# Fitting a minibinder to a Methanothrix DGC domain protein

How can a binder grip a surface that mixes charged groups, exposed backbone and scattered nonpolar side chains? At this site on the DGC domain protein from Methanothrix, any polar group that is covered needs a partner to replace the water it loses. All structures and binding effects described here are computed, and none has been tested experimentally.

Target sequence: MAESCLCEARRAIFTCAGGSNVGQLANAAGRELTAQGYGRISCLAGITASIRGITASAQGADAIISIDGCSLECCRKSLEGCGFQPDVHVVITELGVKKSPDLSISEEELRSVVDAIKERMK

Starting 68-residue minibinder: NYLSEREMVRRVIEIIRYVLTKAALSGNFALGIRIVERIQEFVRRQGIRDRELIRWIRRMIRRLRRQQ

The binder meets the target mainly through helices 1 and 3. Each trial makes substitutions in the parent, the best binder so far, and only an improvement replaces it.

## Trial 1: E52D/Q67M

Q: Would E52D/Q67M improve on the parent?

A: No, it is a predicted setback. On binder helix 3, Glu52 hydrogen-bonds to target Ser4, and Gln67 to the backbone of target Cys82 and Gly83. Aspartate shortens the reach and methionine lacks the amide, but the variant has no reliable placement, and either could be responsible.

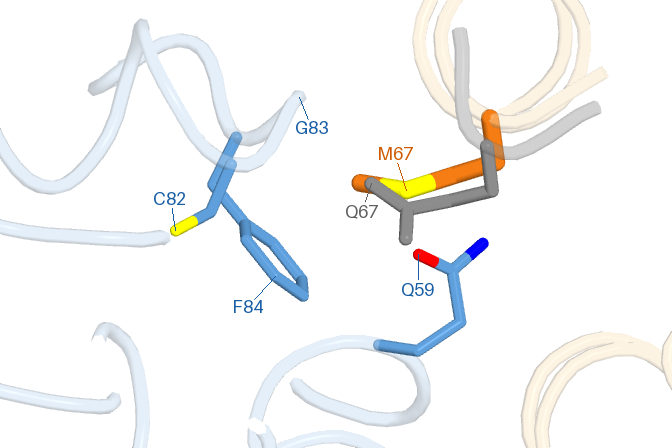
Q67M beside target Cys82, Gly83 and Phe84, with the old side chain gray, the new one orange and target residues blue. Throughout, dashed lines are the polar contacts of just the one model drawn; only those that persist from model to model count as bonds in the text.

## Trial 2: R6Y/L20F

Q: Does R6Y/L20F do anything to binding?

A: Yes, it weakens predicted binding. On binder helix 1, Arg6 forms a salt bridge with target Glu3, while Leu20 rests against target Gln59 and Gly60. Lost charge or added bulk might explain why the variant's position becomes uncertain.

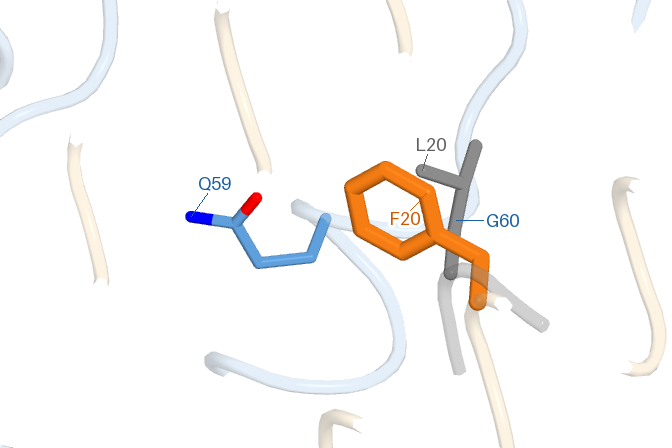
L20F beside target Gln59 and Gly60.

## Trial 3: R10A

Q: How would you characterise R10A?

A: Neutral: modelled binding is essentially unaltered. The binder's Arg10, on helix 1, has no lasting target contact, and alanine only grazes target Cys5, so little seems at stake.

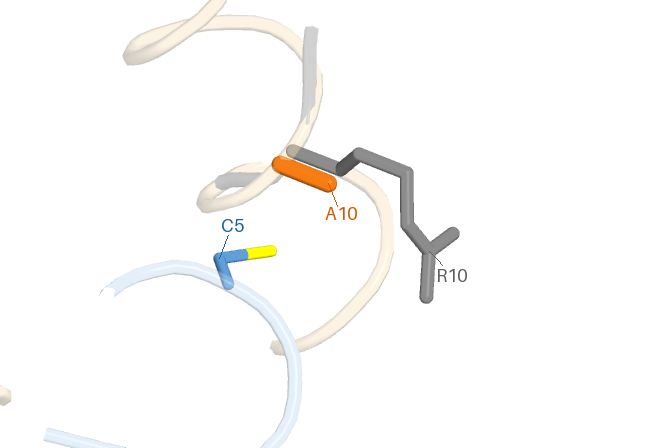
R10A near target Cys5.

## Trial 4: L64S/Q67H

Q: After L64S/Q67H, does the binder hold more or less tightly?

A: Less tightly, the prediction suggests. On binder helix 3, Leu64 brushes target Gln59, and Gln67 bonds to target backbone while resting on target Phe84. Serine sheds nonpolar surface and histidine alters hydrogen-bond geometry; either could matter, and no dependable bound structure emerges.

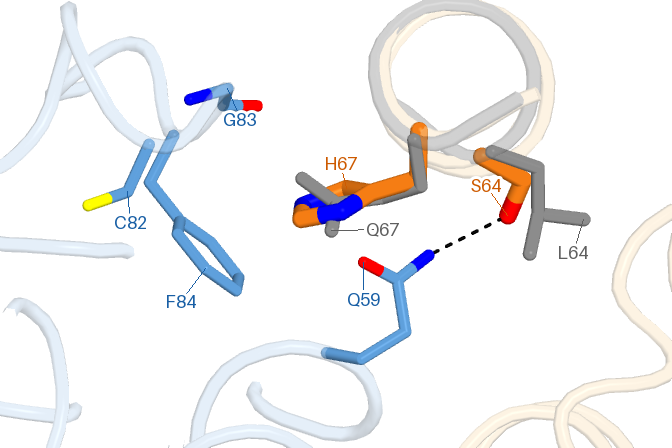
L64S/Q67H with target Gln59, Cys82, Gly83 and Phe84.

## Trial 5: T21V

Q: What is the expected effect of T21V?

A: It is expected to enhance binding, and is carried forward. On binder helix 1, both residues only skim target Ala56 and Gly60, so contacts do not explain the gain. Replacing a hydroxyl with a methyl may make this spot easier to shield from water.

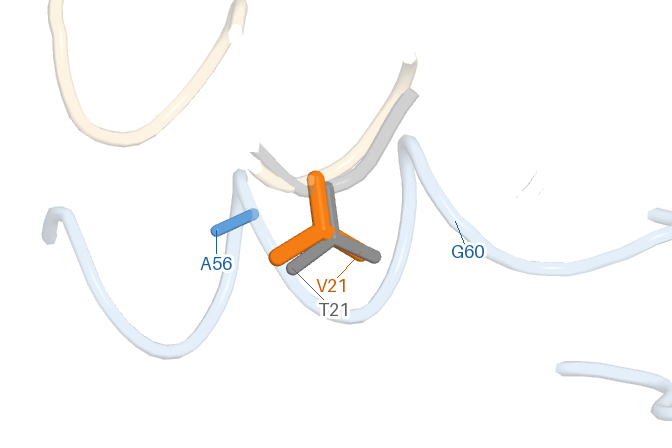
T21V near target Ala56 and Gly60.

## Trial 6: F29Q/R63H

Q: Does F29Q/R63H gain or lose affinity?

A: It loses a great deal of predicted affinity. Binder Arg63, on helix 3, hydrogen-bonds to the backbone of target Ala58, Gln59 and Ala61, whereas binder Phe29, on helix 2, hardly reaches target Gln59. Histidine probably cannot span that network, although the variant's placement is unresolved and neither substitution is isolated.

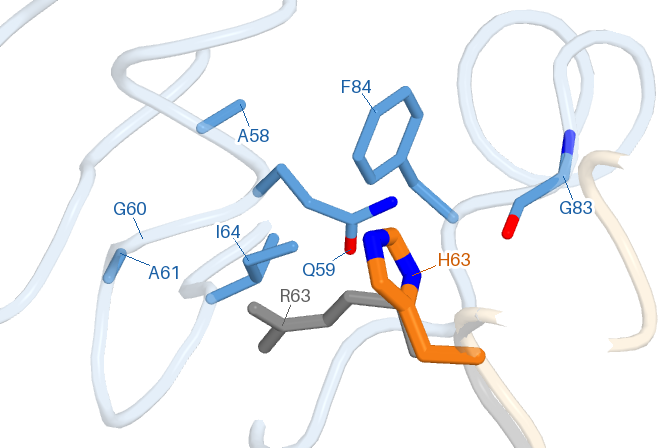
R63H overlaid on the parent's pose, with target Ala58, Gln59, Ala61 and Ile64.

## Trial 7: L20N/M60Q

Q: Would swapping the parent for L20N/M60Q help?

A: No, it is a computed setback. Binder Asn20 bonds to the backbone of target Gln59 but gives up leucine's contact with target Gly60. Binder position 60, on helix 3, stays marginal to target Ala61 and Asp62. Binder Leu53 and Arg63 also lose packing, which may outweigh the new bond.

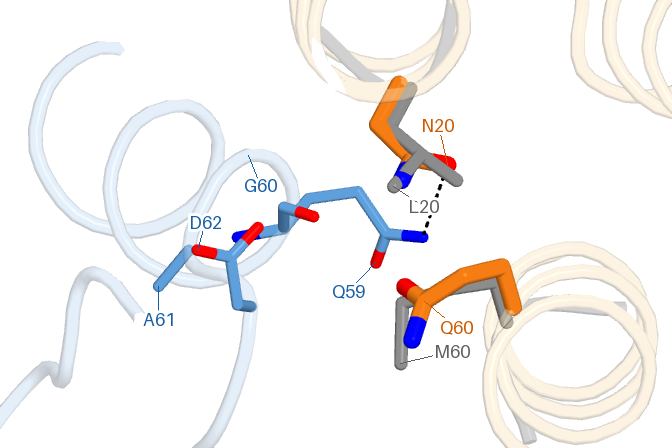
L20N/M60Q with target Gln59, Gly60, Ala61 and Asp62.

## Trial 8: L20F

Q: Does L20F alone affect binding?

A: Yes, it sharply weakens predicted binding. Leucine fits against target Gln59 and Gly60, but with phenylalanine the binder finds no convincing position. The rigid ring is probably too bulky, which may also have contributed in trial 2.

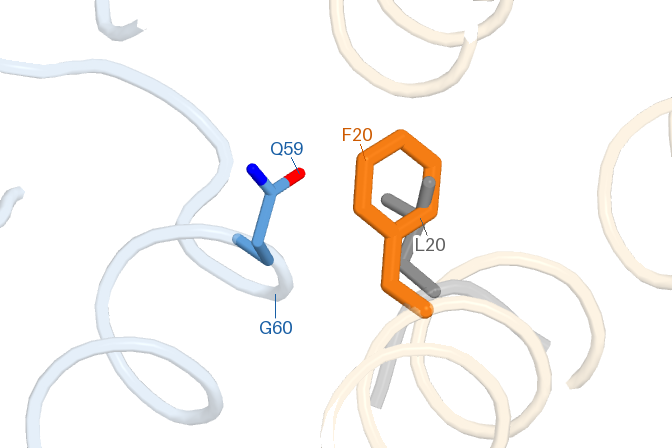
L20F next to target Gln59 and Gly60.

## Trial 9: L20Q

Q: How would you characterise L20Q?

A: Highly favourable: modelled binding improves greatly, and this variant becomes the parent. Leucine only lies against target Gln59 and Gly60; glutamine keeps the Gln59 contact and adds a hydrogen bond to it. Being one carbon longer than asparagine may place its amide better, though trial 7 included a second substitution.

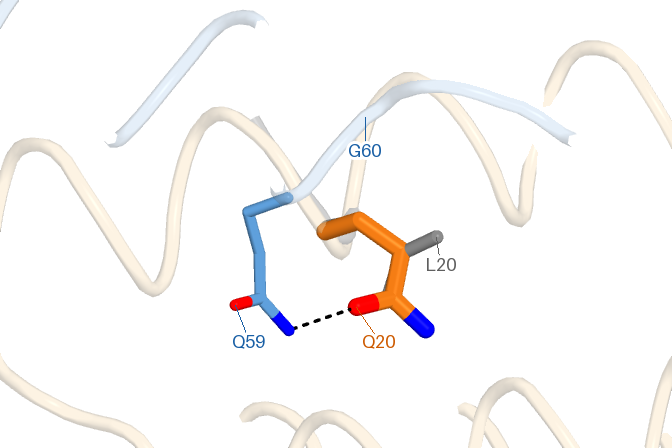
L20Q beside target Gln59 and Gly60.

## Trial 10: E52A

Q: After E52A, is binding tighter or looser?

A: Apparently neither; predicted binding looks unchanged. In this parent, binder Glu52 only brushes target Ser4, Cys5 and Leu6, so alanine's lack of contact seems to cost little.

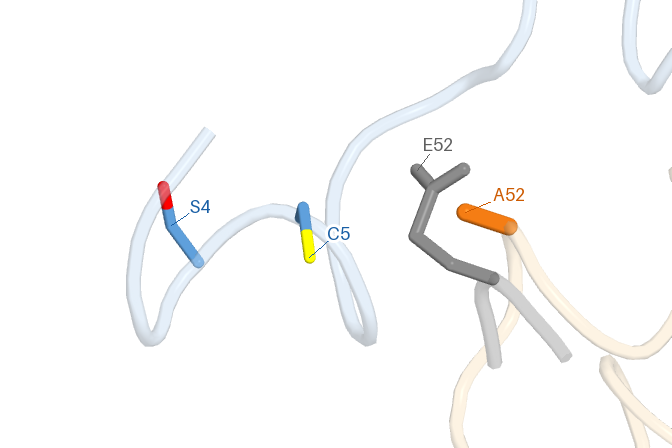
E52A near target Ser4 and Cys5.

## Trial 11: D50S

Q: What should we expect from D50S?

A: It is expected to have little effect. Asp50, in a binder loop, leans on target Cys5. Serine lets that contact go, suggesting it is dispensable.

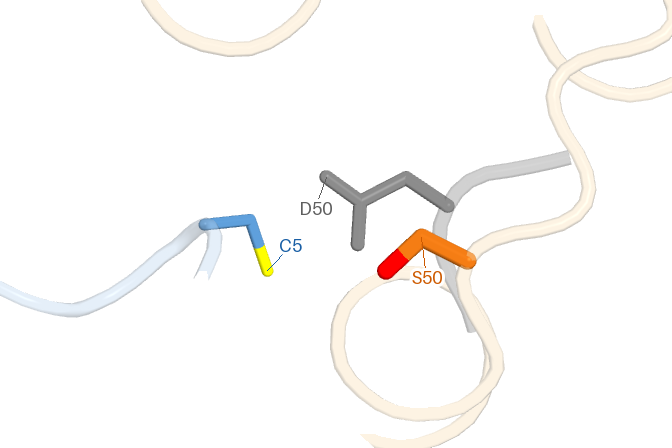
D50S near target Cys5.

## Trial 12: V21I

Q: Does V21I lose or gain affinity?

A: Neither, by prediction. Valine skims target Ala56 and Gly60, while the larger isoleucine settles against Gly60. The closer contact brings no evident benefit, and the parent keeps Val21.

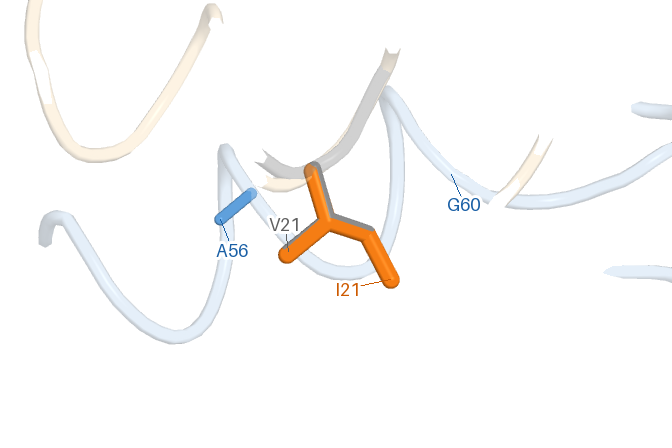
V21I beside target Ala56 and Gly60.

## Trial 13: W56Y/R66N

Q: Would W56Y/R66N improve on the parent?

A: Yes, it is a predicted improvement, and both helix 3 substitutions are carried forward. Binder Tyr56 preserves tryptophan's packing against target Leu6 and Asp62, but bonds to the aspartate's side chain instead of its backbone. Binder Asn66 keeps contact with target Gly83 and releases target Gln85.

Binder Glu52 also gains a hydrogen bond to target Ser4, and binder Arg59 one to the backbone of target Asp62. Pairing a hydroxyl with a carboxylate plausibly helps, but neither substitution can be credited alone.

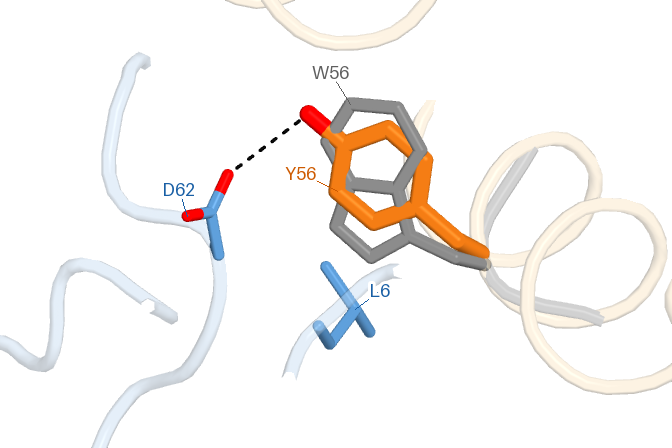
W56Y beside target Leu6 and Asp62.

## Trial 14: R55E

Q: Does R55E do anything to binding?

A: Not really; it is predicted to be neutral. Neither side chain at this helix 3 position steadily engages the target, which probably explains why reversing the charge is tolerated.

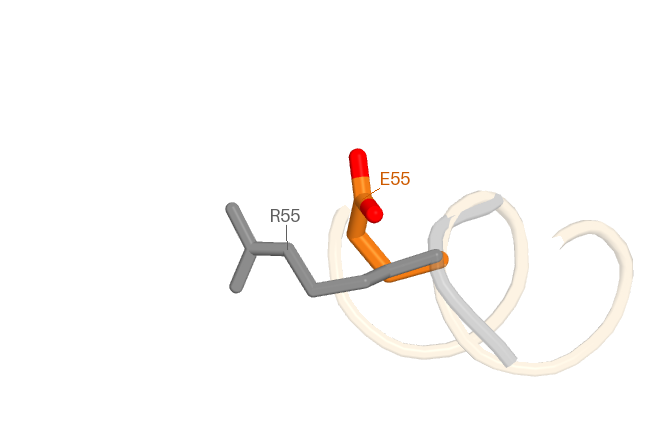
R55E, with no target residue close enough to draw.

## Trial 15: D50S

Q: How would you characterise D50S in the current parent?

A: Neutral: computed binding is about the same. Aspartate's contact with target Cys5 fades to a light touch with serine, again suggesting a minor role.

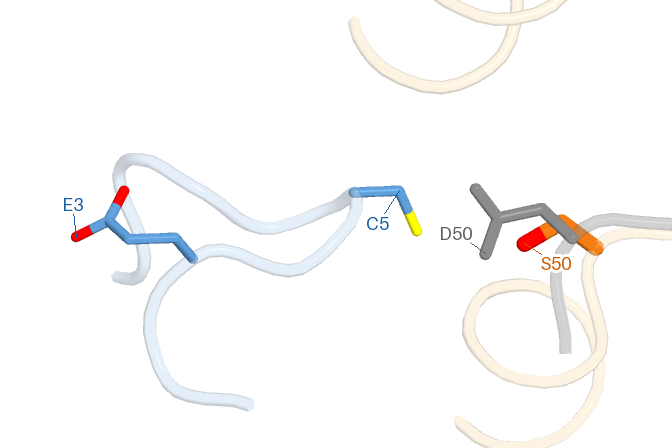
D50S near target Glu3 and Cys5.

## Trial 16: R17L

Q: After R17L, does the binder hold more or less tightly?

A: Far less tightly, by prediction. Binder Arg17, on helix 1, forms a salt bridge with target Asp62 while lying against the like-charged target Arg10. Leucine removes both attraction and repulsion, and leaves no credible bound arrangement, suggesting that the salt bridge matters more.

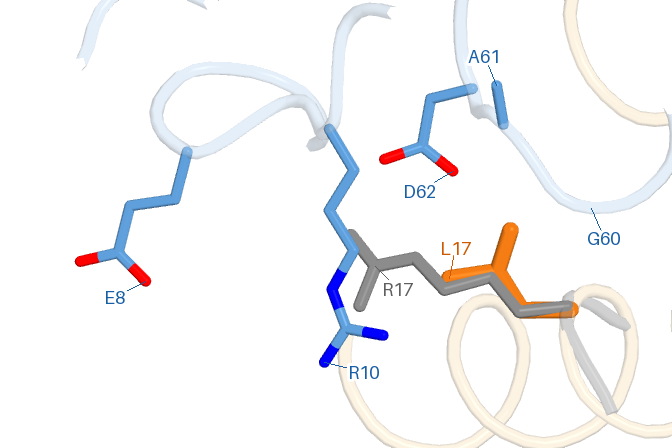
R17L overlaid on the parent's pose, with target Glu8, Arg10 and Asp62.

## Trial 17: Q20A

Q: What is the expected effect of Q20A?

A: It is expected to diminish binding greatly. Alanine still touches target Gln59 but cannot make glutamine's hydrogen bond. Binder contacts with target Ser4 and Cys5 are also lost, and gains by binder Arg59 and Arg63 apparently do not compensate. Glutamine's advantage therefore seems to go beyond simply removing leucine.

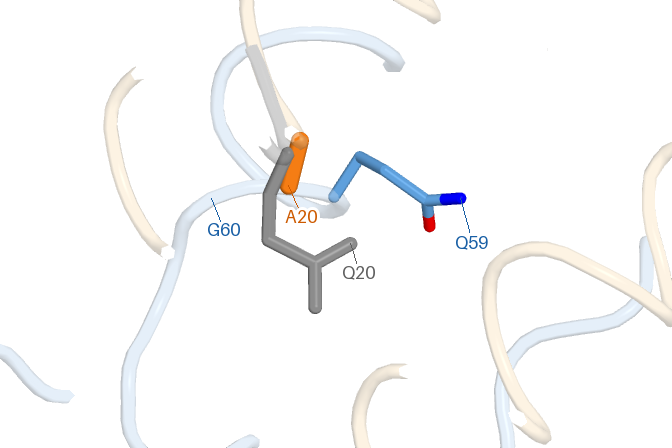
Q20A beside target Gln59 and Gly60.

## Trial 18: D50S/L64N

Q: Does D50S/L64N gain or lose affinity?

A: It loses predicted affinity. Binder Ser50 releases target Cys5, while binder Asn64 hydrogen-bonds to target Gln59, which leucine only grazed. Since D50S alone is neutral, suspicion falls on L64N or the combination. The contacts do not explain the loss; asparagine may destabilise the helix.

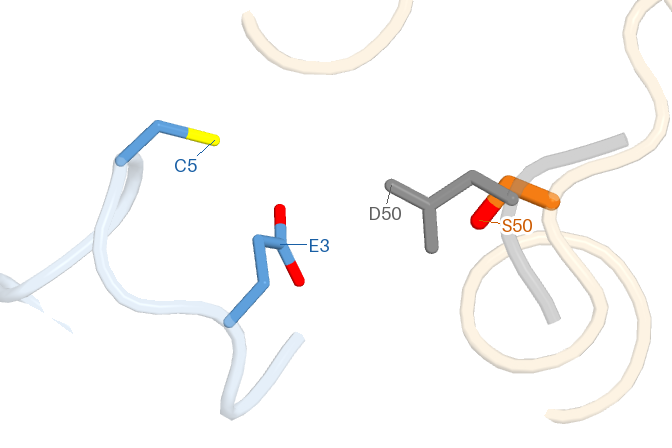
D50S with target Glu3 and Cys5.

## Trial 19: R17W

Q: Would swapping the parent for R17W help?

A: No, it is a large predicted setback. The binder can no longer be placed reliably. Like leucine, tryptophan cannot form arginine's salt bridge with target Asp62, suggesting that bulk is no substitute for charge here.

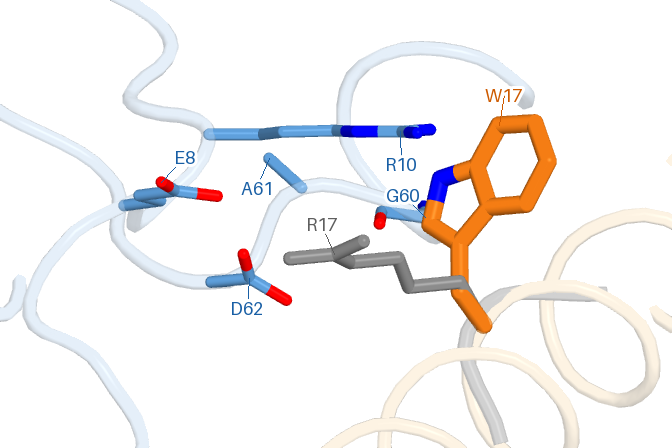
R17W overlaid on the parent's pose, with target Glu8, Arg10 and Asp62.

## What this target wants

The best design carries L20Q/T21V/W56Y/R66N. It is predicted to bind far better than the starting design, with a confidently modelled interface.

Final sequence: NYLSEREMVRRVIEIIRYVQVKAALSGNFALGIRIVERIQEFVRRQGIRDRELIRYIRRMIRRLRNQQ

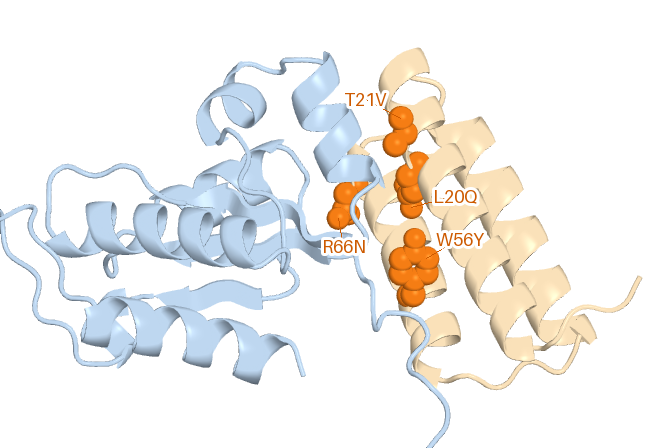
The final complex, with the target pale blue, the binder pale orange and the substituted side chains as orange spheres.

On binder helix 1, the predictions favour arginine at 17 to pair with target Asp62, glutamine at 20 to bond with target Gln59, and valine or isoleucine at 21. On helix 3, they favour Tyr56, against target Leu6 and Asp62, together with Asn66. Binder Arg63 and Gln67 supply long hydrogen-bond donors to target backbone and appear worth keeping, though both were changed only alongside other positions. Binder positions 10, 50, 52 and 55 tolerate the single substitutions tried.

The predictions argue against leucine or tryptophan at binder position 17, phenylalanine or alanine at 20 and, less certainly, small polar residues at 64. An added hydrogen bond seems to help only when the side chain also suits its helix and preserves the surrounding packing.